Biochemist: Here are the two molecules. The target is GTP cyclohydrolase from Oxalobacteraceae, possibly one domain of it.
Target sequence: MFIISFTYTKSASEIDPLLTAHRQYLQEHFASGSFVMSGRKVPRNGGIILVDAMERADVEAIMQEDPYFIGDVATYEITEFVPSMTAEILSSFQPVKQN
Starting antibody, heavy-chain and light-chain variable domains: VH: EVQLVESGGGLVQPGGSLRLSCAASGFTIGGDIIHWVRQSPGKGLEWVARIWLEYGIKRYADSVKGRFTISADTSKNTAYLQMNSLRAEDTAIYYCSRYYYKTPGYLDYWGQGTLVTVSS VL: DIQMTQSPILLSASVGDRVTITCRASQDVLSILAWYQQRTNGSPRLLIYSASTLASGVPSRFSGSRSGTDFTLTISSLQPEDEADYYCQQLLFYPYTFGAGTKVEIK

Predicted starting complex, target first:
């Protein structure tokens, strides 16, 4: 699984016009099942997106569709992790191997 | 068929001004992003500016910021680069190009270029 | 600014040769890298996007690869029409920097 972490680099006056397009982008990938969860960072300087994908290249492609990336209002980081432990409601994301 | 045609280049003295045009056909410039890229023997290919007209988002290279202004006229399907306070180092072939953001972003169509010469 | 270091500056090869051009980014640019071809008196033409994906209409003898911050453009069997300048460009961070270019000549 992957985490997309983005951090704003511009002011609210440049970000706010893109908000509706950004939300539509998130909704499309939630509907496809690629996005599992998203939320605002604390302090509120960006966001986090939890991504269920097989390949890093697929995540990089999805990241580049984000209006915040296209508009250059944020910087992006991608972290891959293995969900070896989860709460029961998220157990479908665990590897088949029970340790 | 996507086409981009640059025009408005020429010879200008230092401190002078020129306005370049990029006429688009086969797509609407307000739906995509237009870049200006220049090429000179001394510096090769150099990104200059971009416009995402739908959202009014413009970006400039530091070397041209404050002197160049990118704009567009959607009724003419044309992007513009207004170049003021021109310097000898601005001498280059200027290309406009489309940034295609529906698949990972890159410059997929380029015009033929227009030459700008800044000389005394 | 991210520096894109291309090598070699000049490559001279025969028709049918396998040629390799490299581009190194000064920091991680993910796979957000494009390769362009520019023939004499021509405009740049997109060859490869996302480091390894062939653009539409580009012959299959062209390929791209990535290893960390090192990117490679390969022509598996050089053809006469491949005589050109080749450029890489990173598109992750402003400013969107290009490599200095590689001139490919036919012997």
């Amino acid at each position: 699984m992957f985490i997309i972490s983005f951090t704003y680099t511009k002011s609210a006056s440049e970000i706010d016009p893109l908000l509706t397009a950004h939300r539509q982008y998130l909704q499309e990938h939630f509907a496809s099942g690629s996005f599992v969860m998203s939320g605002r960072k604390v302090p509120r300087n960006g966001g986090i997106i939890l991504v269920d994908a097989m390949e890093r290249a697929d995540v990089e492609a999805i990241m580049q569709e984000d209006p915040y990336f296209i508009g250059d209002v944020a910087t992006y980081e991608i972290t891959e992790f293995v969900p070896s432990m989860t709460a029961e409601i998220l157990s479908s994301f665990q590897p088949v191997k029970q340790n | 068929e996507v086409q981009l045609v640059e025009s408005g280049g020429g010879l200008v003295q230092p401190g002078g001004s020129l306005r370049l045009s990029c006429a688009a056909s086969g797509f609407t410039i307000g739906g995509d992003i237009i870049h200006w890229v220049r090429q000179s023997p001394g510096k090769g290919l150099e990104w200059v500016a971009r416009i995402w007209l739908e959202y009014g988002i413009k970006r400039y290279a530091d070397s041209v910021k404050g002197r160049f202004t990118i704009s567009a006229d959607t009724s003419k399907n044309t992007a513009y680069l207004q170049m003021n306070s021109l310097r000898a180092e601005d001498t280059a072939i200027y290309y406009c190009s489309r940034y295609y953001y529906k698949t990972p972003g890159y410059l997929d169509y380029w015009g033929q270029g227009t030459l700008v010469t800044v000389s005394s | 600014d991210i520096q894109m270091t291309q090598s070699p500056i000049l490559l001279s090869a025969s028709v049918g040769d396998r040629v390799t051009i490299t581009c190194r980014a000064s920091q991680d640019v993910l796979s957000i890298l494009a390769w362009y071809q520019q023939r004499t008196n021509g405009s740049p033409r997109l060859l490869i996007y996302s480091a390894s994906t062939l653009a539409s209409g580009v012959p299959s003898r062209f390929s791209g690869s990535r290893s960390g911050t090192d990117f490679t453009l390969t022509i598996s069997s050089l053809q006469p029409e491949d005589e050109a300048d080749y450029y890489c460009q990173q598109l992750l961070f402003y400013p969107y920097t290009f490599g200095a270019g590689t001139k490919v000549e036919i012997k």
Residues are numbered sequentially along each chain. Where does the antibody sit?

Structural biologist: On a surface built from helices, strands and a loop. Target Leu18, Pro67, Phe69, Ile70 and Gly71 form a greasy centre, with charged Lys10, Glu14, Glu60 and Asp72 around it. The heavy chain covers much of the centre with Trp52, Tyr55, Ile57 and Tyr101, while its Arg59 reaches Glu14 and Asp72. The light chain works around Glu60, Met63, Gln64 and Phe69. Both the structures and the binding outcomes here are computational estimates; nothing has been measured.

Biochemist: Up, down or flat: how do heavy-chain Tyr55 to Asp, light-chain Leu91 to Ile and light-chain Leu92 to Ala together affect binding?

Structural biologist: Down, and by a large margin, in the predictions. The starting design stays the reference. There, heavy-chain Tyr55 packs against target Leu18 and light-chain Leu92 against Phe69, while Leu91 only grazes Phe69. The mutant's modelled complex is too uncertain to show new contacts. Asp probably suits greasy Leu18 poorly, but the three mutations can't be separated.

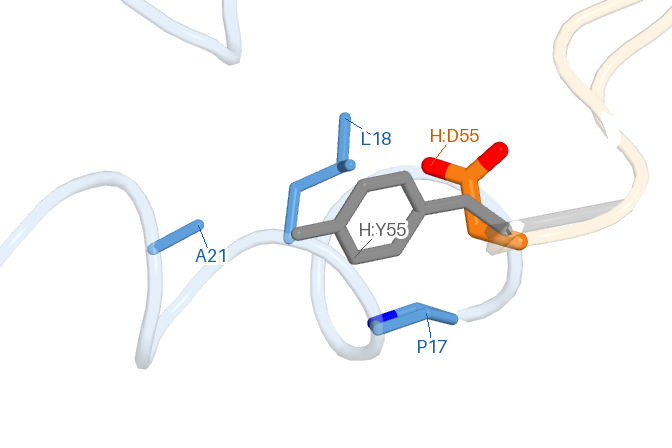
Heavy-chain Tyr55 to Asp, laid onto the earlier design's pose, with the old side chain gray, the new one orange and target Pro17, Leu18 and Ala21 blue. Dashes in these pictures mark polar contacts in a single prediction; the text goes by what most predictions agree on, which may be fewer bonds.

Biochemist: Does heavy-chain Ile57 to Leu favour binding or disfavour it?

Structural biologist: Neither, by prediction, so it isn't carried forward. Ile57 packs on target Leu18 and Gly71; Leu57 keeps both and adds Glu14, while heavy-chain Pro104 loses its packing on Ala61. The two side chains are similar in size and equally greasy, which probably explains the tie.

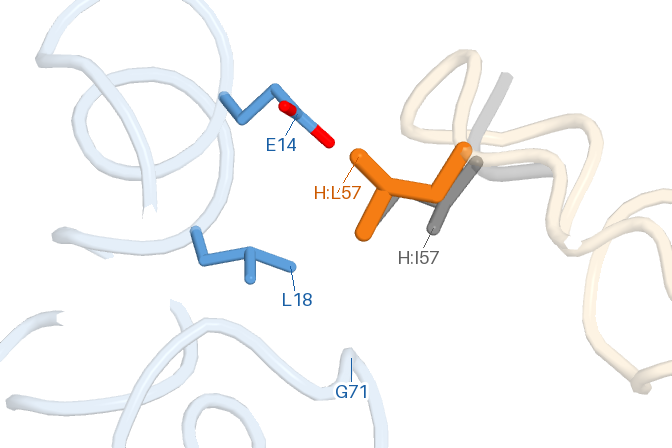
Heavy-chain Ile57 to Leu beside target Glu14, Leu18 and Gly71.

Biochemist: True or false: with heavy-chain Trp52 to Ile and Arg59 to Tyr, the antibody no longer binds as well as the best design so far.

Structural biologist: True; it is predicted to bind far less well, and the starting design still leads. Trp52 spreads over target Leu18, Pro67, Ile70 and Gly71. Arg59 forms salt bridges with Glu14 and Asp72 and hydrogen-bonds to the backbone of Gly71 and Asp72, despite sitting near like-charged Lys10. No trustworthy pose emerges for the mutant. The likely costs are a smaller greasy surface and a lost positive charge, in unknown proportion.

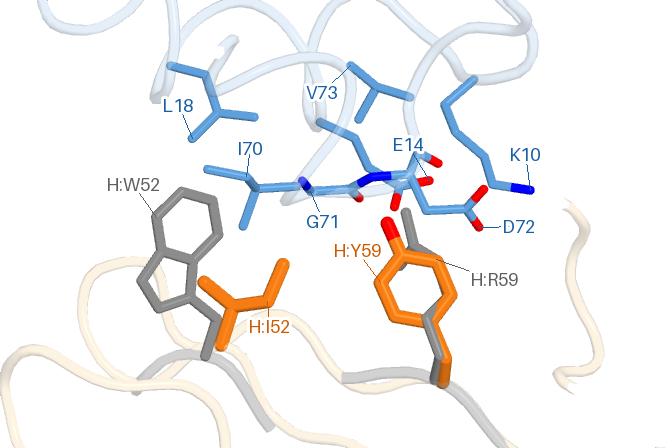
Heavy-chain Trp52 to Ile and Arg59 to Tyr, laid onto the earlier design's pose, with target Lys10, Glu14, Leu18, Ile70, Gly71, Asp72 and Val73.

Biochemist: Next, heavy-chain Ile57 to Leu and Arg59 to Gln, with light-chain Ser31 to Arg. An improvement or a regression?

Structural biologist: A severe regression, as predicted, so none of it is kept. Ile57 to Leu was neutral alone, which shifts suspicion to the other two. Gln59 can't replace the charge that Arg59 offers Glu14 and Asp72. Light-chain Ser31 hydrogen-bonds to target Glu60 through both backbone and side chain; what Arg31 does there can't be read, because the modelled pose is unreliable.

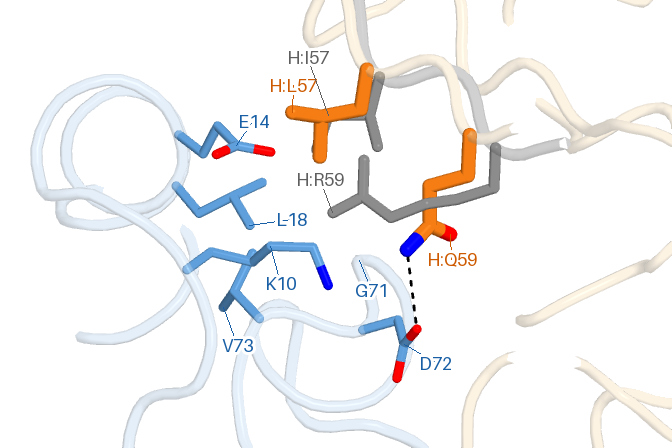
Heavy-chain Ile57 to Leu and Arg59 to Gln near target Lys10, Glu14, Leu18, Gly71, Asp72 and Val73.

Biochemist: What is the effect of heavy-chain Tyr101 to Thr with light-chain Ile32 to Trp?

Structural biologist: Negative, and strongly so in the predictions; the starting design remains in front. Tyr101 packs on target Ile70, and light-chain Ile32 on Gln64. Thr gives up an aromatic ring, while Trp is much bulkier than Ile. Either change could hurt, but the model settles on no clear interface that would tell us which.

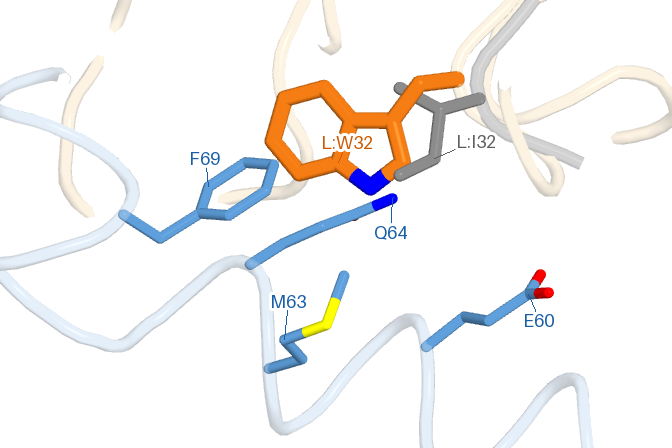
Light-chain Ile32 to Trp around target Glu60, Met63, Gln64 and Phe69.

Biochemist: Up, down or flat for heavy-chain Pro104 to Gly with light-chain Leu30 to Ser and Ile32 to Val?

Structural biologist: Down, by prediction, so the reference is unchanged. Before, Pro104 packs on target Ala61 and Gln64, Leu30 on Glu60 and Met63, and Ile32 on Gln64. All three replacements are smaller, so lost packing is a reasonable suspicion. The new contacts are too uncertain to confirm it or to single out one mutation.

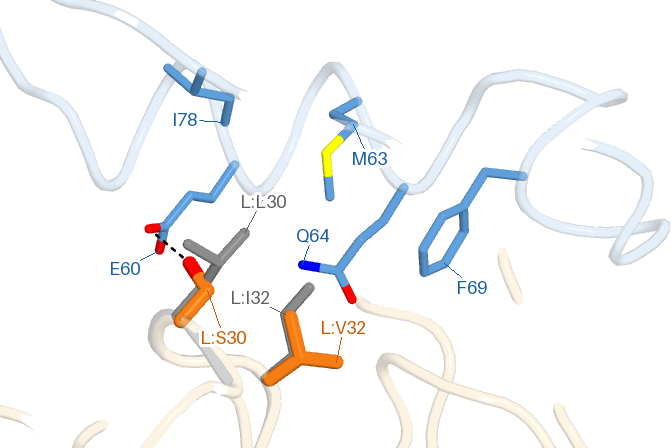
Light-chain Leu30 to Ser and Ile32 to Val near target Glu60, Met63, Gln64, Phe69 and Ile78.

Biochemist: Does heavy-chain Tyr55 to His favour binding?

Structural biologist: It neither favours nor disfavours it, the predictions say, and Tyr55 stays. His55 still packs on target Leu18, as Tyr55 does. Both side chains are aromatic, which may be what matters here.

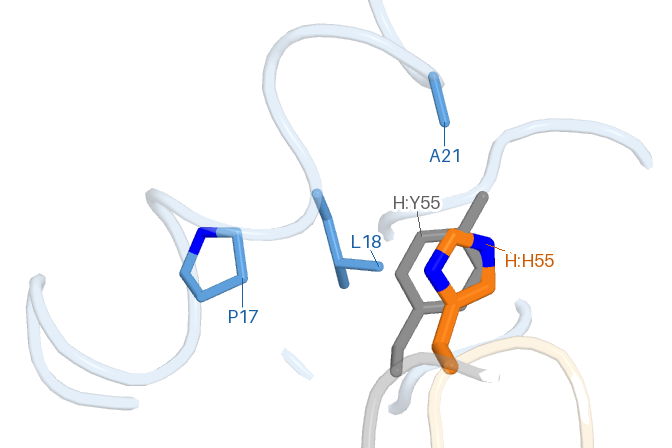
Heavy-chain Tyr55 to His beside target Pro17, Leu18 and Ala21.

Biochemist: True or false: light-chain Ser31 to Asn leaves the antibody binding less well than the best design so far.

Structural biologist: True, according to the predictions, and Ser31 is retained. This mutation stands alone, so the loss belongs to it. Ser31 makes backbone and side-chain hydrogen bonds to target Glu60. Asn is also polar but larger, so size may be the problem; the mutant's pose is too unclear to say.

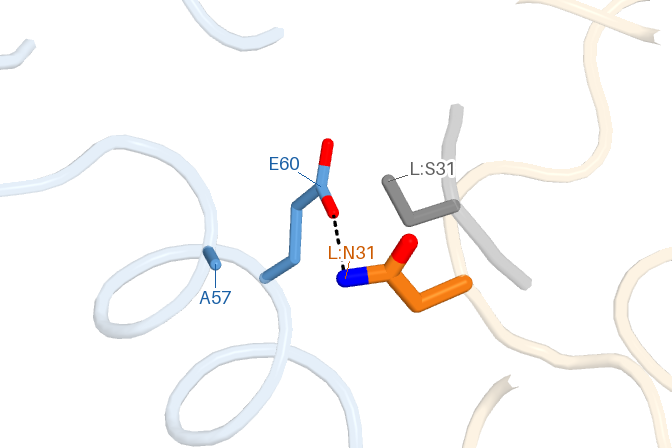
Light-chain Ser31 to Asn near target Ala57 and Glu60.

Biochemist: Is heavy-chain Gly105 to Lys an improvement or a regression?

Structural biologist: An improvement, by prediction, and Lys105 is carried forward. Yet the new residue makes no steady contact, and Gly105's backbone hydrogen bond to target Gln64 is gone. Elsewhere, heavy-chain Arg50 gains a salt bridge with Asp72 while Arg59 loses its own. Light-chain Tyr94 gains a hydrogen bond to Lys10, and Tyr96 one to Asp72. Pro104 no longer packs on Ala61. These exchanges don't clearly explain the gain.

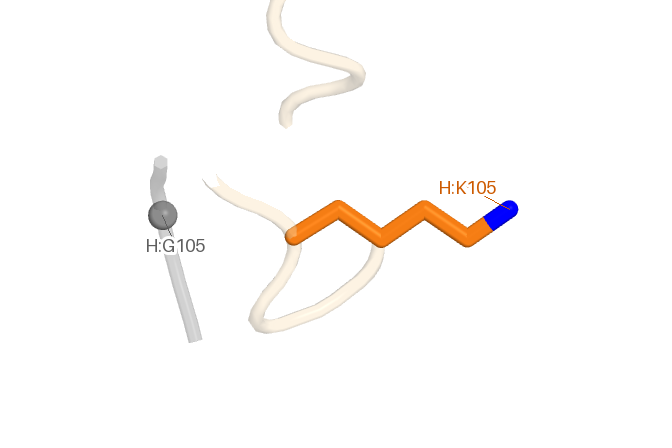
Heavy-chain Gly105 to Lys, with the old antibody laid onto the new pose and no target residue close enough to be drawn.

Biochemist: On that background, what do heavy-chain Trp52 to Tyr and Tyr99 to Glu do with light-chain Leu91 to Met?

Structural biologist: Harm: binding is predicted to be worse, so the Lys105 design stays ahead. Tyr52 keeps target Ile70 and Gly71 but loses Leu18 and Pro67, plausibly because it is smaller than Trp. Glu99 and Met91 make no steady contacts. Extra packing by heavy-chain Ile57, Arg59 and Pro104 doesn't make up the difference, and the blame can't be divided with certainty.

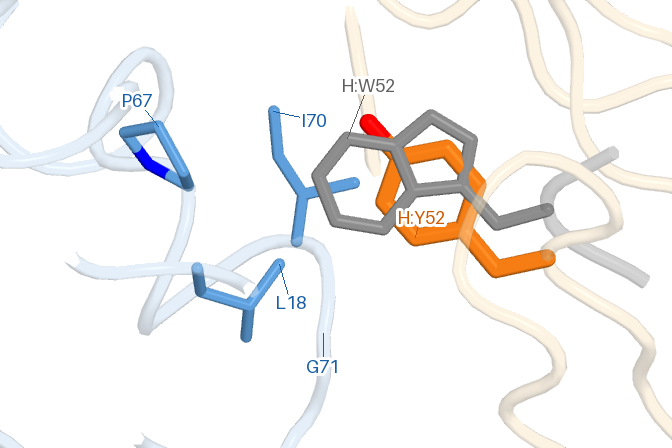
Heavy-chain Trp52 to Tyr near target Leu18, Pro67, Ile70 and Gly71.

Biochemist: Up, down or flat: light-chain Ile32 to Asn and Ser50 to Thr?

Structural biologist: Sharply down in the predictions, and neither is kept. Ile32 now packs on both target Gln64 and Phe69, whereas Ser50 only grazes Gln64. Polar Asn is probably a poor partner for Phe69, though the pair was tested together and its modelled pose is not dependable.

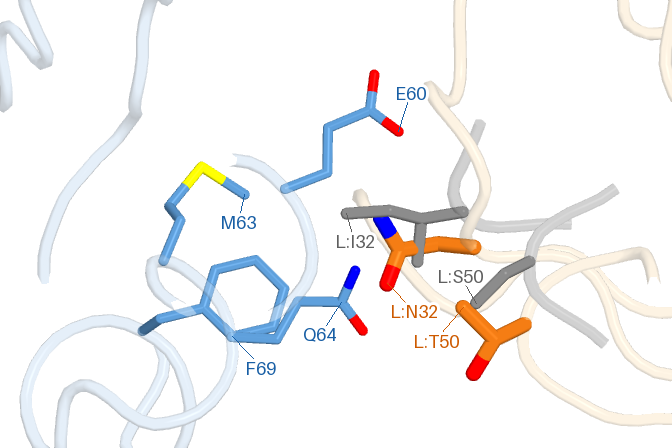
Light-chain Ile32 to Asn and Ser50 to Thr near target Glu60, Met63, Gln64 and Phe69.

Biochemist: Do heavy-chain Tyr55 to Ser and Pro104 to Thr, plus light-chain Ser31 to Gly, favour binding or disfavour it?

Structural biologist: They disfavour it heavily, by prediction, leaving the Lys105 design in place. Tyr55 packs on target Leu18, Pro104 has only a marginal contact with Gln64, and Ser31 hydrogen-bonds to Glu60 through its backbone. Ser55 removes the ring that His55 preserved, a likely cost. The other two mutations may contribute, and no firm new contacts are available.

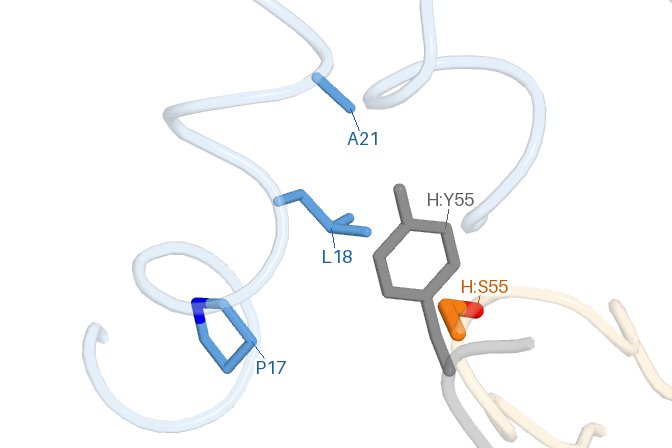
Heavy-chain Tyr55 to Ser beside target Pro17, Leu18 and Ala21.

Biochemist: True or false: with heavy-chain Ile33 to Leu and light-chain Val29 to Ile, the antibody no longer binds as well as the best design so far.

Structural biologist: False; it is predicted to bind better, and both mutations join Lys105. Leu33 packs on target Ile70, which Ile33 merely brushed, so a better greasy fit is plausible. Light-chain residue 29 touches nothing steadily before or after. Heavy-chain Ile57 also gains Gly71, Arg59 regains its salt bridge with Asp72, and Tyr101 adds Pro67. The pair shares the credit.

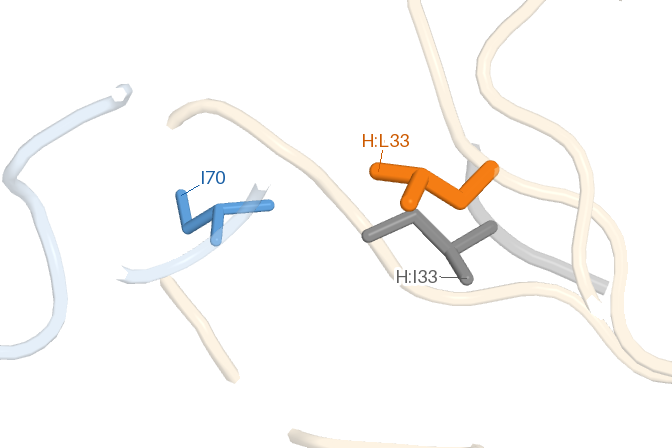
Heavy-chain Ile33 to Leu beside target Ile70.

Biochemist: Now heavy-chain Leu33 back to Ile, together with Ile57 to Pro. Improvement or regression?

Structural biologist: A large regression in the predictions, so Leu33 and Ile57 both stay. Leu33 packs on target Ile70, and Ile57 on Leu18 and Gly71. Pro is rigid and may disturb the loop, whereas Leu57 was tolerated earlier. Still, the reversal at 33 may add to the loss, and the mutant's interface can't be read reliably.

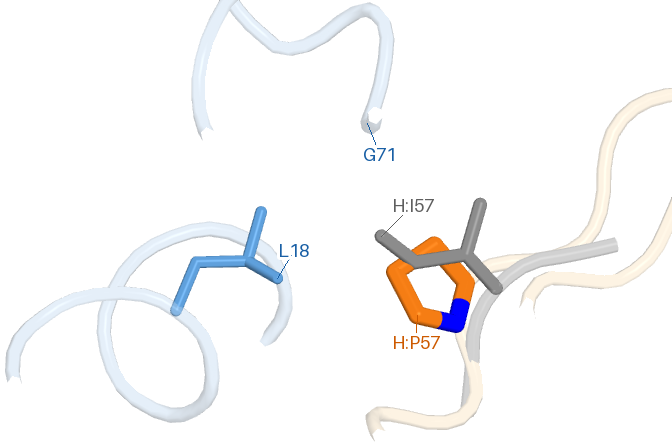
Heavy-chain Ile57 to Pro near target Leu18 and Gly71.

Biochemist: What is the effect of heavy-chain Tyr101 to Trp and Tyr106 to Arg?

Structural biologist: Negative, by prediction; both tyrosines remain. Trp101 keeps target Ile70 but loses Pro67. Arg106 loses Tyr106's hydrogen bond and packing on Gln64, and Pro104 lets go of Glu65. Lys105 gains a backbone hydrogen bond to Gln64, packing on Phe69 and a salt bridge with Asp72, evidently without compensating. Losing the aromatic ring at 106 may matter, but the two mutations aren't separated.

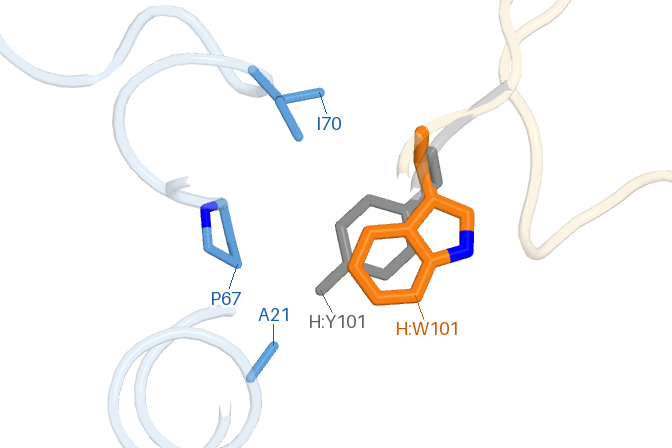
Heavy-chain Tyr101 to Trp near target Ala21, Pro67 and Ile70.

Biochemist: Up, down or flat for light-chain Leu91 to Pro and Leu92 to Asn?

Structural biologist: Down, the predictions say, so both leucines stay for now. Asn92 still packs on target Phe69, while Pro91 loses Leu91's faint touch there. Heavy-chain Ile57 also loses Gly71, and light-chain Tyr94 its hydrogen bond to Lys10. Rigid Pro is a possible culprit, but this pair can't prove it.

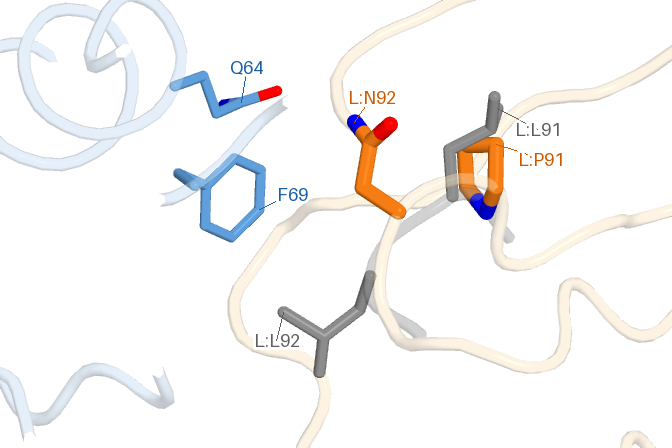
Light-chain Leu91 to Pro and Leu92 to Asn near target Gln64 and Phe69.

Biochemist: Do light-chain Leu30 to Lys, Leu92 to Asn and Tyr94 to Thr favour binding?

Structural biologist: They favour it, by prediction, and all three are carried forward. Lys30 keeps target Glu60 and Met63, adds Tyr76 and Ile78, and hydrogen-bonds to Tyr76's backbone. Asn92 barely meets Phe69. Thr94 still packs on Asp72 and now hydrogen-bonds to it, but gives up Tyr94's bond to Lys10. Heavy-chain Arg50 and light-chain Tyr96 also lose their links to Asp72. Lys30's long, positively charged chain plausibly suits the space beside Glu60, though the gain belongs to the trio.

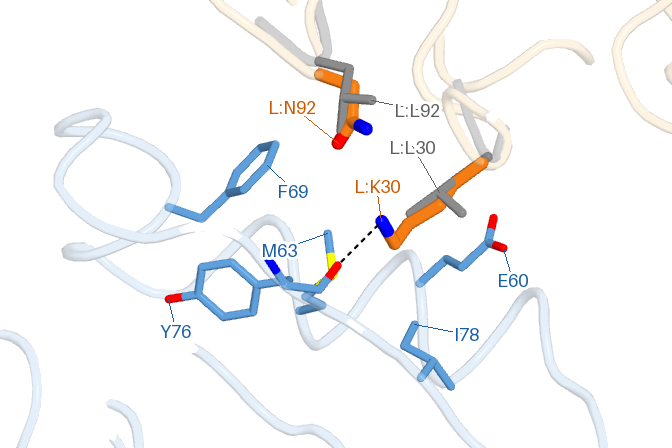
Light-chain Leu30 to Lys and Leu92 to Asn near target Glu60, Met63, Phe69, Tyr76 and Ile78.

Biochemist: So which design finishes best?

Structural biologist: This last one, predicted to bind far better than the start. It carries heavy-chain Ile33 to Leu and Gly105 to Lys, and light-chain Val29 to Ile, Leu30 to Lys, Leu92 to Asn and Tyr94 to Thr.
Final antibody, heavy and light chains: VH: EVQLVESGGGLVQPGGSLRLSCAASGFTIGGDLIHWVRQSPGKGLEWVARIWLEYGIKRYADSVKGRFTISADTSKNTAYLQMNSLRAEDTAIYYCSRYYYKTPKYLDYWGQGTLVTVSS VL: DIQMTQSPILLSASVGDRVTITCRASQDIKSILAWYQQRTNGSPRLLIYSASTLASGVPSRFSGSRSGTDFTLTISSLQPEDEADYYCQQLNFTPYTFGAGTKVEIK

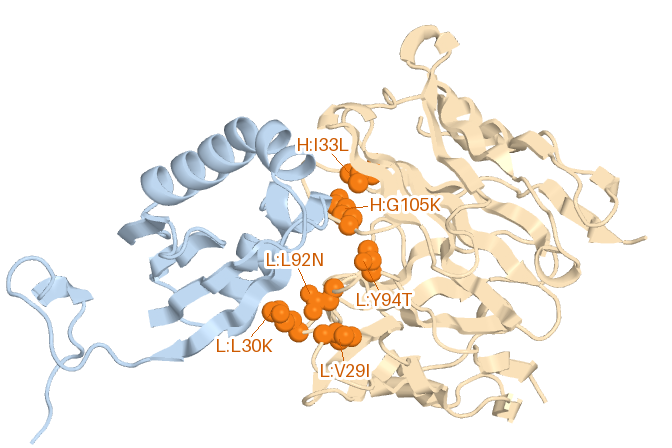
The whole final complex, with the target pale blue, the antibody pale orange and the side chains that differ from the start shown as orange spheres.

Biochemist: What does this target want from a binder?

Structural biologist: The predictions favor a broad greasy and aromatic heavy-chain surface over target Leu18, Pro67, Ile70 and Gly71. That means Trp at 52, an aromatic residue at 55, Ile or Leu at 57, and Tyr at 101, with Leu at 33 looking helpful. Arg59 appears valuable for its charge towards Glu14 and Asp72, although both its replacements came with other mutations. Tyr106 seems worth keeping for Gln64.

On the light chain, they favor small Ser31 beside Glu60, Ile32 against Gln64 and Phe69, and a long Lys30 reaching Tyr76. Thr94 can serve Asp72, and Asn92 is acceptable in the winning combination. Avoid Asp or Ser at heavy-chain 55, Pro at 57, and Asn at light-chain 31. Most of those warnings come from combined mutations; only the one about Asn31 rests on a mutation tested alone. Lys105 is the reminder to stay humble: it helps in the predictions, but its contacts don't say why.